The target is FMN-dependent NADH:quinone oxidoreductase from Bacillales.

Target sequence: MKVLYINSNPKPLDQSFGLRLGRHFLNELSNQNENIEIETVNLYEENIPLIDADVLDAWGKLAAGLELSPSQVEKTTRMGEILEQFLSADMYVFNTPMWNLSYPPMLKAYIDNVVMAGKTFKYTENGPQGLLGEKTAVHIQSRGGVYSEGPAQSFEFTNGYLRGVMAFIGITDYHHVYTEGMAAAPDRAEDILDAARETASVLAKELVSAKRNA

Starting nanobody, numbered sequentially along the chain: QLQLQESGPGLVKPSETLSLTCTVSGGIFNNYFIYWSWIRQPPGKGLEWIGHISFKGSTDYNPSLENRVTISVDTSKNQFSLKLSSVTAADTAVYYCAREVFGIIGFPPSDYRGQGTLVTVSS

The predicted pose of the binder on its target:
Amino acid sequence: MKVLYINSNPKPLDQSFGLRLGRHFLNELSNQNENIEIETVNLYEENIPLIDADVLDAWGKLAAGLELSPSQVEKTTRMGEILEQFLSADMYVFNTPMWNLSYPPMLKAYIDNVVMAGKTFKYTENGPQGLLGEKTAVHIQSRGGVYSEGPAQSFEFTNGYLRGVMAFIGITDYHHVYTEGMAAAPDRAEDILDAARETASVLAKELVSAKRNA
Amino acid sequence: QLQLQESGPGLVKPSETLSLTCTVSGGIFNNYFIYWSWIRQPPGKGLEWIGHISFKGSTDYNPSLENRVTISVDTSKNQFSLKLSSVTAADTAVYYCAREVFGIIGFPPSDYRGQGTLVTVSS
């Protein structure tokens, strides 16, 4: 089983509850099955091309059978490599902090590289259909405030988007593990993280067991 | 300017293998956003997608044909080819090679087709 760990958090591990939670989840996966291959994509350290005017022009040229500039060749080649890497995995683990009620912009850039007609979804006479059935997505998140309940709940825009995009490309086996409220209760932050770690451990065991029986 | 030229026999006997080659010139052959595809149109019917191949050799085939279809690529000659085995009269069609370019939501996929070549299956 190949797991792609997609990290959108540029902080050092020891400075992020979310990264610590993600590390715990990955360790638990490996403990359950030593044959699990984990490949890490650090979105703030790698070349993740944006869809910009240059890329849009490149797609127009390809559609017209015209020559690409050297910059366009480089970008479309790299975008294709990202997509091939994504397609090669069985499970996706997204580590996403909450920045301004949403996720970091490099996560959106990555998503733009992996939602592609003919590759992760197709057009049908009944509308778009996802192509990535039988894959699993896990959303690992930290957030300083409380968004799972109470008055801030309506400002939670991260999980719904990622779940929706995963479902659009055919991934309905979607799980969200989060740790929240550490900013409001700093003296309880480690206890809050430990509770999230227990949730992550249960999920990791369940997911490895389900893949063995599938 | 991109050009796609189909070549191969126009007449094939039943039970034999239909074999076509597409030669690509005047455009980019090796690109991750391109698939090289085969499409056919039987007389009086709509277009039927047969399958496609990437420049790295990755293939995907129409499930109704997959047991009889082989698509291959030769990047040194900018060519890709179709073999369709065990043909019957139902395989009589105009065969097109095509370039498929795919994109994100909001940029619908496009294709560019060759002129087509009629292949008749007859004894």

All structures and binding effects described here are computed, and none has been measured.

## Mutant 1: Y32K and S110E

In the starting nanobody, Y32 of CDR1 lies against target T77, G80 and E84, while S110 of CDR3 only grazes target A63. Together, Y32K and S110E are predicted to be damaging, so the start remains the parent. The mutant cannot be placed reliably on the target. Lost aromatic packing may contribute, but the effects of the swaps cannot be separated.

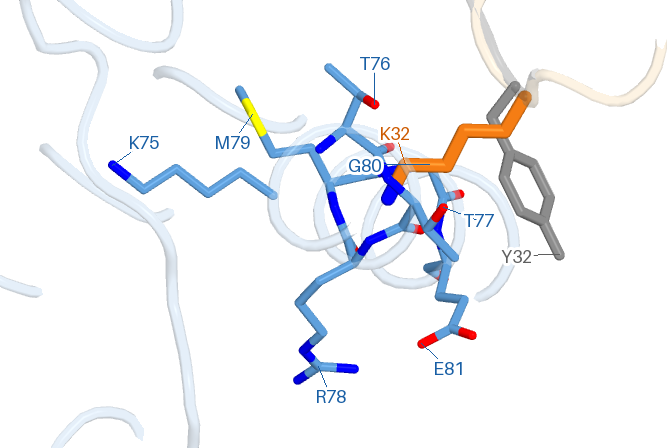
Y32K, overlaid on the parent's pose near target T77, G80 and E81, with the old side chain gray, the new one orange and target residues blue. Throughout, dashed lines are the polar contacts of just the one model drawn; some don't hold up in repeat predictions, and the text doesn't count them.

## Mutant 2: F102L

F102L replaces a CDR3 ring that contacts target M116, A117 and K119. The mutant is predicted to bind better and becomes the parent. L102 meets target M116, G118 and K119, and binder D60 gains a salt bridge to that lysine. A smaller hydrophobic side chain may fit this target loop more comfortably.

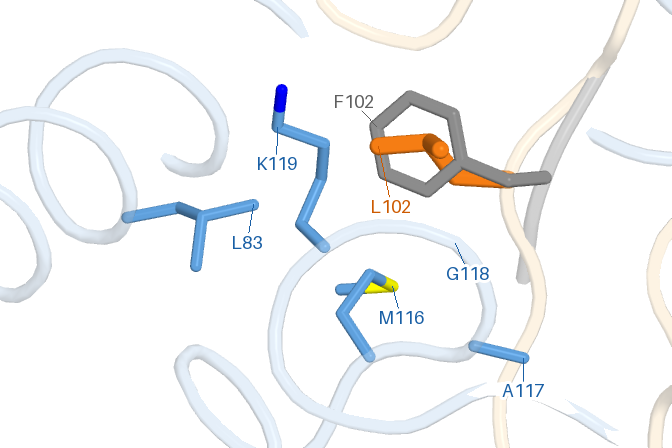
F102L beside the target loop from M116 to K119.

## Mutant 3: G103I

G103I adds a branched side chain to a CDR3 glycine whose backbone hydrogen-bonds to that of target A117. It comes out far behind the parent in the prediction. No reliable binding geometry emerges. Isoleucine plausibly obstructs the close approach of the two backbones.

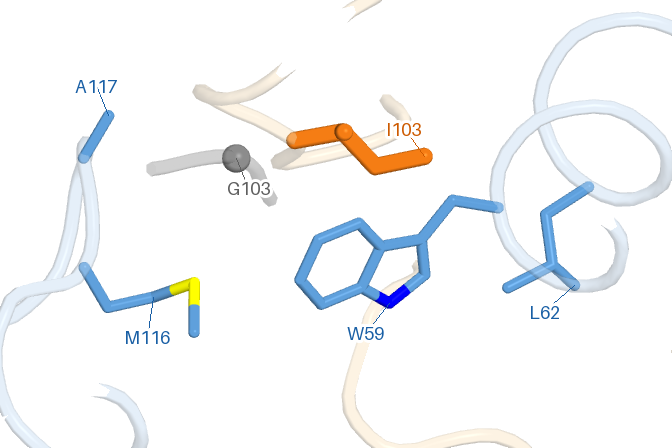
G103I near target W59, M116 and A117.

## Mutant 4: G103W

G103W puts a large aromatic group at the same backbone contact with target A117. The swap is predicted to be severely damaging, and glycine stays. Again the complex cannot be modelled with confidence. Both results suggest that this site lacks room for bulk, or needs a backbone shape that glycine adopts most easily.

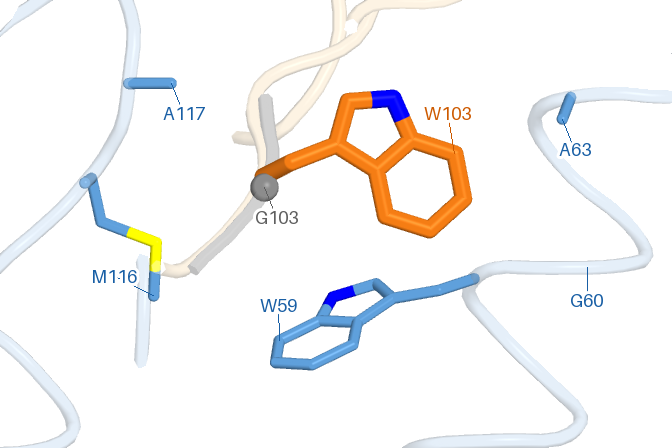
G103W among target W59, A63, M116 and A117.

## Mutant 5: N31H and Y35D

N31H and Y35D both alter CDR1, where N31 touches target L62 and hydrogen-bonds to T76, and Y35 rests against target K119. The pair comes out ahead in the prediction, and both swaps are carried forward. H31 keeps the asparagine's contacts and adds packing against target T76. D35 forms a salt bridge with target K119, while binder D60 loses its own. A carboxylate beside the lysine is a plausible source of the gain, although neither swap is tested alone.

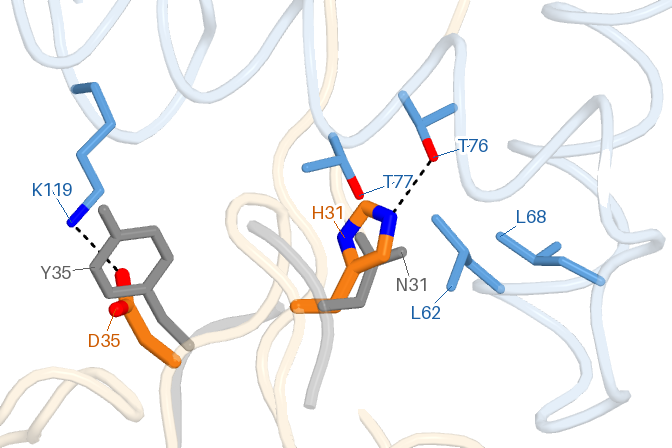
N31H and Y35D with target L62, T76 and K119.

## Mutant 6: F107G

F107G removes a CDR3 ring that leans on W59 in a target helix. The mutant is predicted to bind worse and is set aside. G107 makes no lasting target contact, and new packing by binder I104, I105 and S110 apparently fails to compensate. Glycine may also make the loop too flexible.

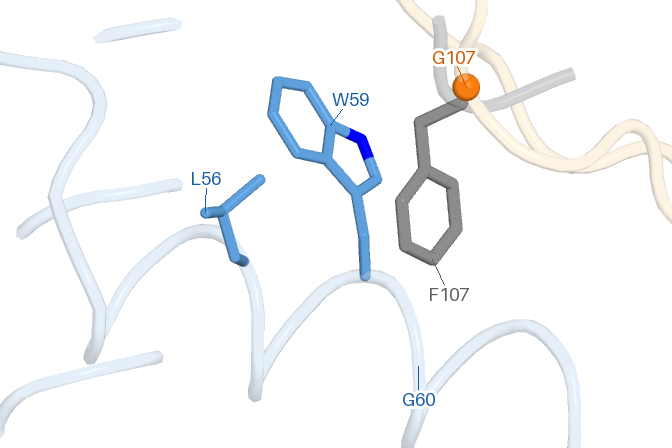
F107G opposite target L56, W59 and G60.

## Mutant 7: W36Y

W36Y changes a CDR1 residue that has no persistent contact with the target. The swap is predicted to be advantageous and joins the parent. Y36 also stays off the target. Elsewhere, binder L102 trades contact with target G118 for M116, and binder R99 loses its hydrogen bond to target A63. These shifts do not clearly explain the gain, which may arise indirectly through loop support.

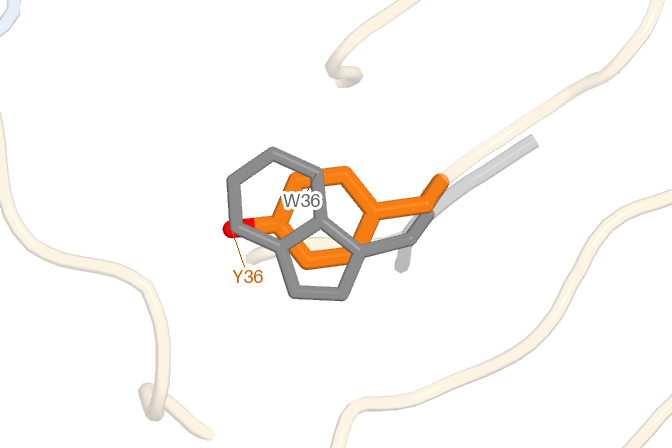
W36Y, with no target residue near enough to be drawn.

## Mutant 8: F107G

F107G is now made in a parent whose F107 reaches both L56 and W59 of the target. It falls behind in the prediction, and phenylalanine is retained. G107 only brushes target Y123, to which the backbone of binder G106 gains a hydrogen bond, and binder I104 loses target M116. The new bond seems a poor exchange for packing against the helix.

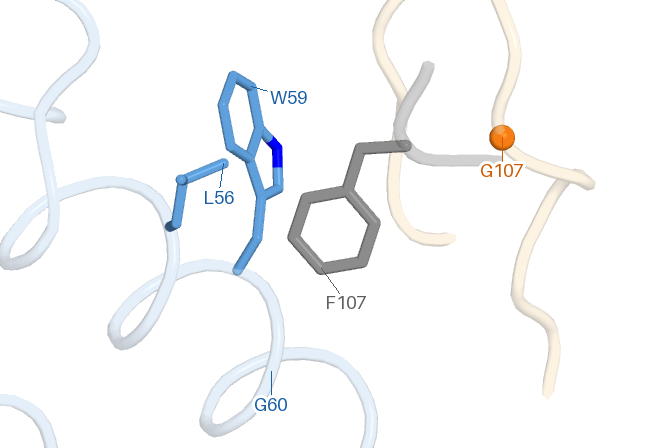
F107G in the updated parent, near target L56, W59 and G60.

## Mutant 9: L102F

L102F restores the starting residue where leucine contacts target M116 and K119 and makes a backbone hydrogen bond to target W59. Predicted binding is worse, so leucine stays. F102 keeps these contacts, but the backbone hydrogen bond between binder G27 and target G65 disappears. The larger ring may shift how the nanobody sits.

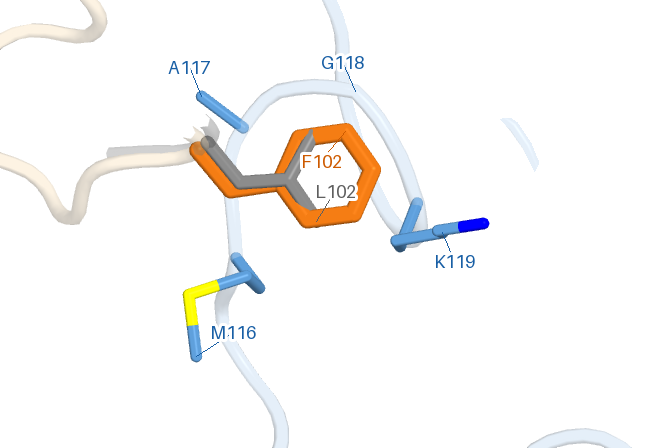
L102F alongside target M116, G118 and K119.

## Mutant 10: Y32F and L102F

Y32F removes the hydroxyl from a CDR1 residue touching target T77, G80 and E81, while L102F again replaces the leucine beside target M116 and K119. The combination is predicted to be damaging and is not kept. F32 retains only target G80, and F102 packs against target G118 while preserving its backbone bond. Because L102F is unfavorable alone, the cost of losing the hydroxyl remains uncertain.

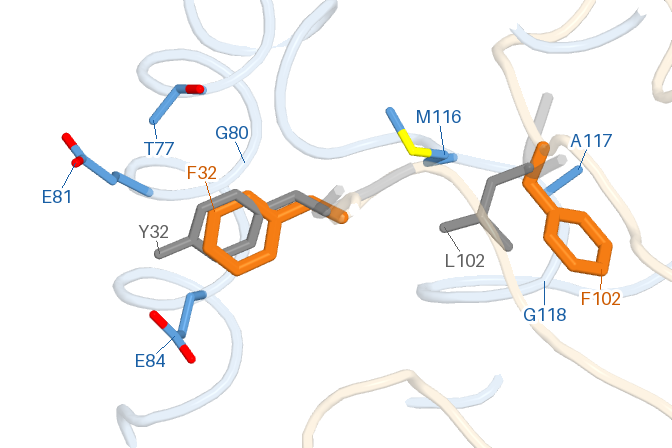
Y32F and L102F with target T77, G80, E81, M116 and G118.

## Mutant 11: F33P

F33P replaces a CDR1 ring nestled among target W59, L62, T76, M79 and M116. The prediction puts this mutant behind the parent. P33 reaches only target W59, while binder Y32 leaves target T77 for M79, L83 and M116. Proline probably cannot fill this largely hydrophobic site, and its constrained backbone may reshape the loop.

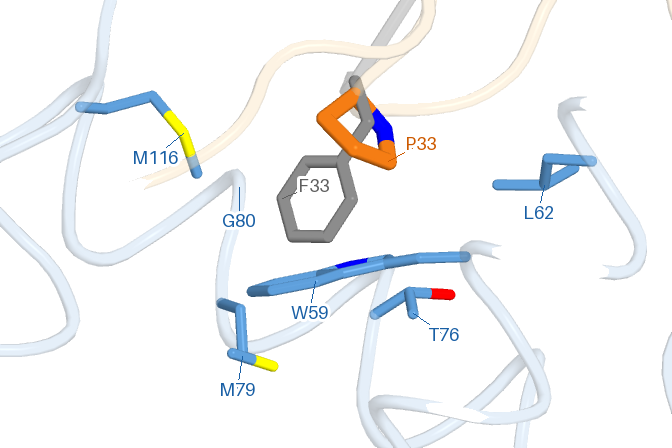
F33P amid target W59, L62, T76, M79 and M116.

## Mutant 12: H31N and F107E

H31N reverts the residue that touches target L62 and hydrogen-bonds to T76, and F107E puts a charge where the ring meets target L56 and W59. The pair is predicted to be tolerated, with about no change, and the parent stands. N31 preserves the histidine's contacts, and E107 still reaches target L56. A ring at position 107 may thus be dispensable if some packing remains, though the swaps could offset each other.

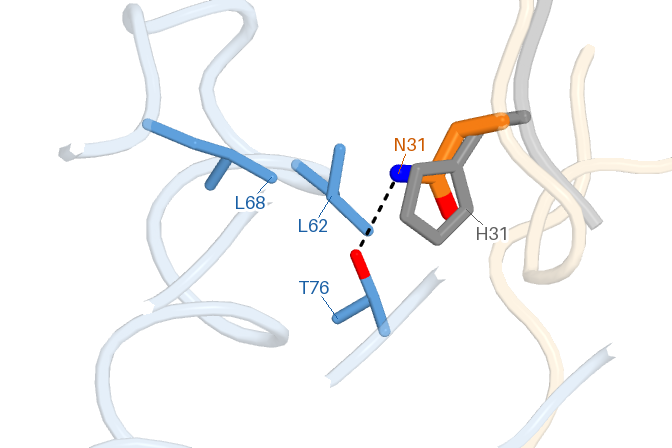
H31N next to target L62, L68 and T76.

## Mutant 13: H31W

H31W enlarges the CDR1 side chain that engages target L62 and T76. The mutant is predicted to bind worse and is dropped. W31 keeps the hydrogen bond and extends to target L68, V73 and T77, but binder L2 and G27 both lose target G65. The extra bulk may buy local contact at the expense of neighboring interactions.

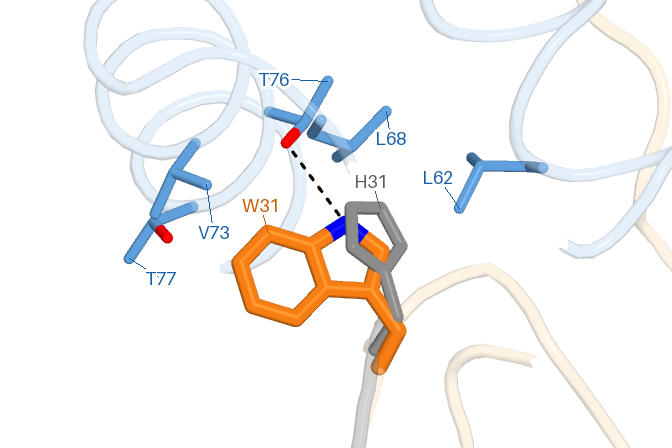
H31W with target L62, L68, V73, T76 and T77.

## Mutant 14: I28W and K56S

I28W alters a CDR1 contact with target L68, and K56S removes a CDR2 lysine that forms a salt bridge with target E84. Together they come out far behind in the prediction, and neither is kept. W28 lies against target L62, E67 and V73 instead, S56 scarcely reaches target E84, and binder G27 loses its bond to target G65. The lost charge pair, the added bulk or both could be responsible.

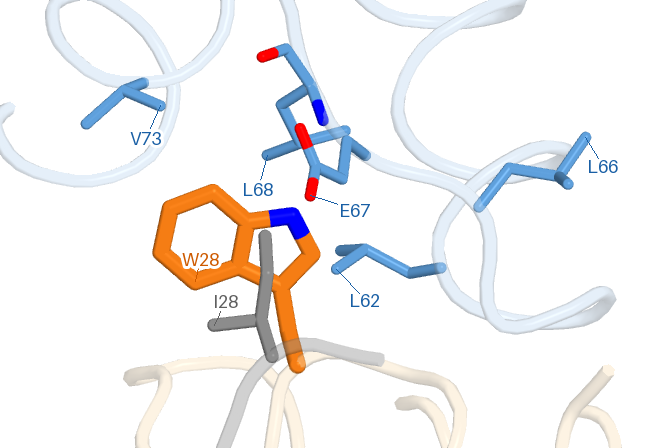
I28W near target L62, E67, L68 and V73.

## Mutant 15: R99N and F107V

R99N and F107V shorten two CDR3 side chains: R99 hydrogen-bonds to the backbone of target L62, and F107 covers target L56 and W59. Predicted binding is much worse, leaving the parent in place. N99 has no stable target contact, and V107 keeps only target W59. Asparagine is probably too short to replace arginine, but valine may share the cost.

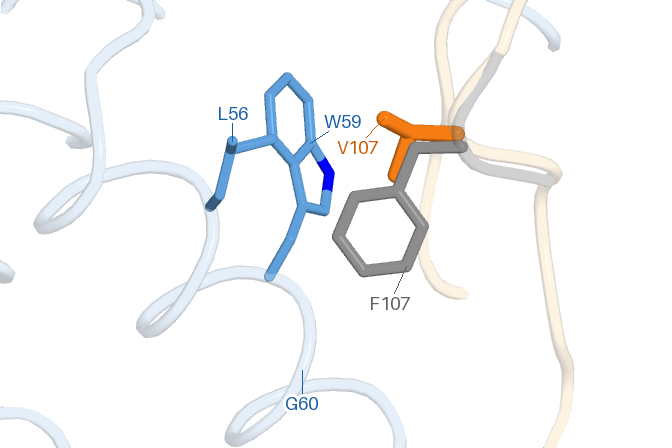
F107V facing target L56, W59 and G60.

## Mutant 16: L102I

L102I moves the branch point of the CDR3 side chain that contacts target M116 and K119. The mutant comes out roughly level in the prediction, and the parent keeps leucine. I102 preserves these contacts and the backbone hydrogen bond to target W59. The site appears to accept either aliphatic shape.

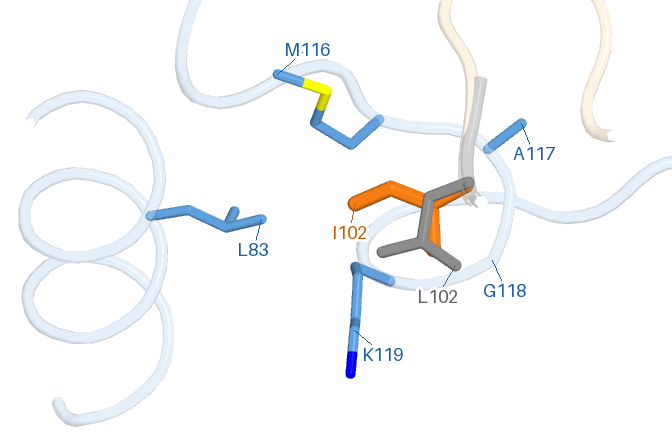
L102I by target M116, A117, G118 and K119.

## Mutant 17: R99S

R99S changes only the arginine that hydrogen-bonds to the backbone of target L62. It is predicted to be strongly damaging and is not adopted. S99 makes no sustained target contact, binder I28 loses target L68, and the backbone bond to target G65 passes from binder G27 to L2. In line with mutant 15, arginine's long reach seems to anchor CDR3 to the target helix.

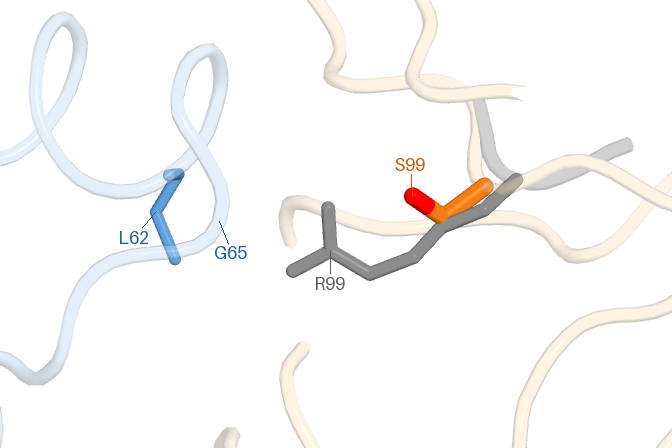
R99S near target L62 and G65.

## Final design and target preferences

The best design in the series is mutant 7, which carries N31H, Y35D, W36Y and F102L. It is predicted to bind far better than the start, and its interface is modelled with moderate confidence.

Final sequence: QLQLQESGPGLVKPSETLSLTCTVSGGIFNHYFIDYSWIRQPPGKGLEWIGHISFKGSTDYNPSLENRVTISVDTSKNQFSLKLSSVTAADTAVYYCAREVLGIIGFPPSDYRGQGTLVTVSS

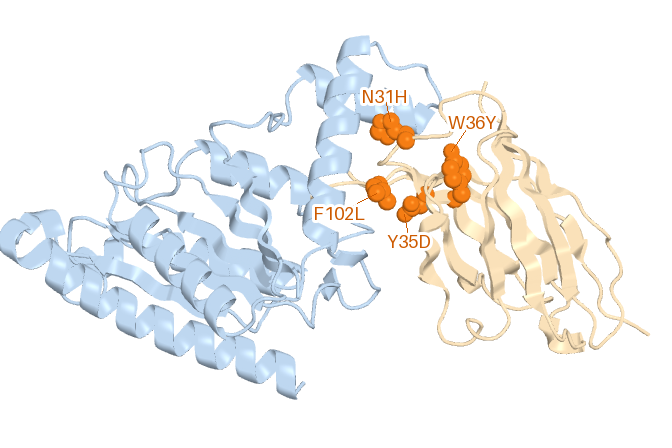
The final complex, with the target pale blue, the binder pale orange and side chains that differ from the start shown as orange spheres.

The predictions favor a binder that covers the hydrophobic surface around target W59, L62 and M116. Binder F33 supplies a central ring, accompanied by V101 and I104, which are not varied here. Position 102 suits leucine or isoleucine, and position 107 benefits from a side chain that reaches the target helix at L56 and W59.

Around this core, the favored polar contacts are binder R99 with the backbone of target L62, binder G103 with the backbone of target A117, and a modestly sized hydrogen-bonding residue at position 31 with target T76. Binder D35 and K56 complement the charges of target K119 and E84, and binder Y32 lies along the target helix at G80, although support for these three comes only from paired swaps. Away from direct contact, tyrosine is preferred to tryptophan at position 36.

The predictions weigh most heavily against bulk at binder position 103, a short side chain at 99, and I28W combined with K56S. They also disfavor proline at 33, glycine at 107, phenylalanine at 102 and tryptophan at 31, even though that tryptophan touches more of the target.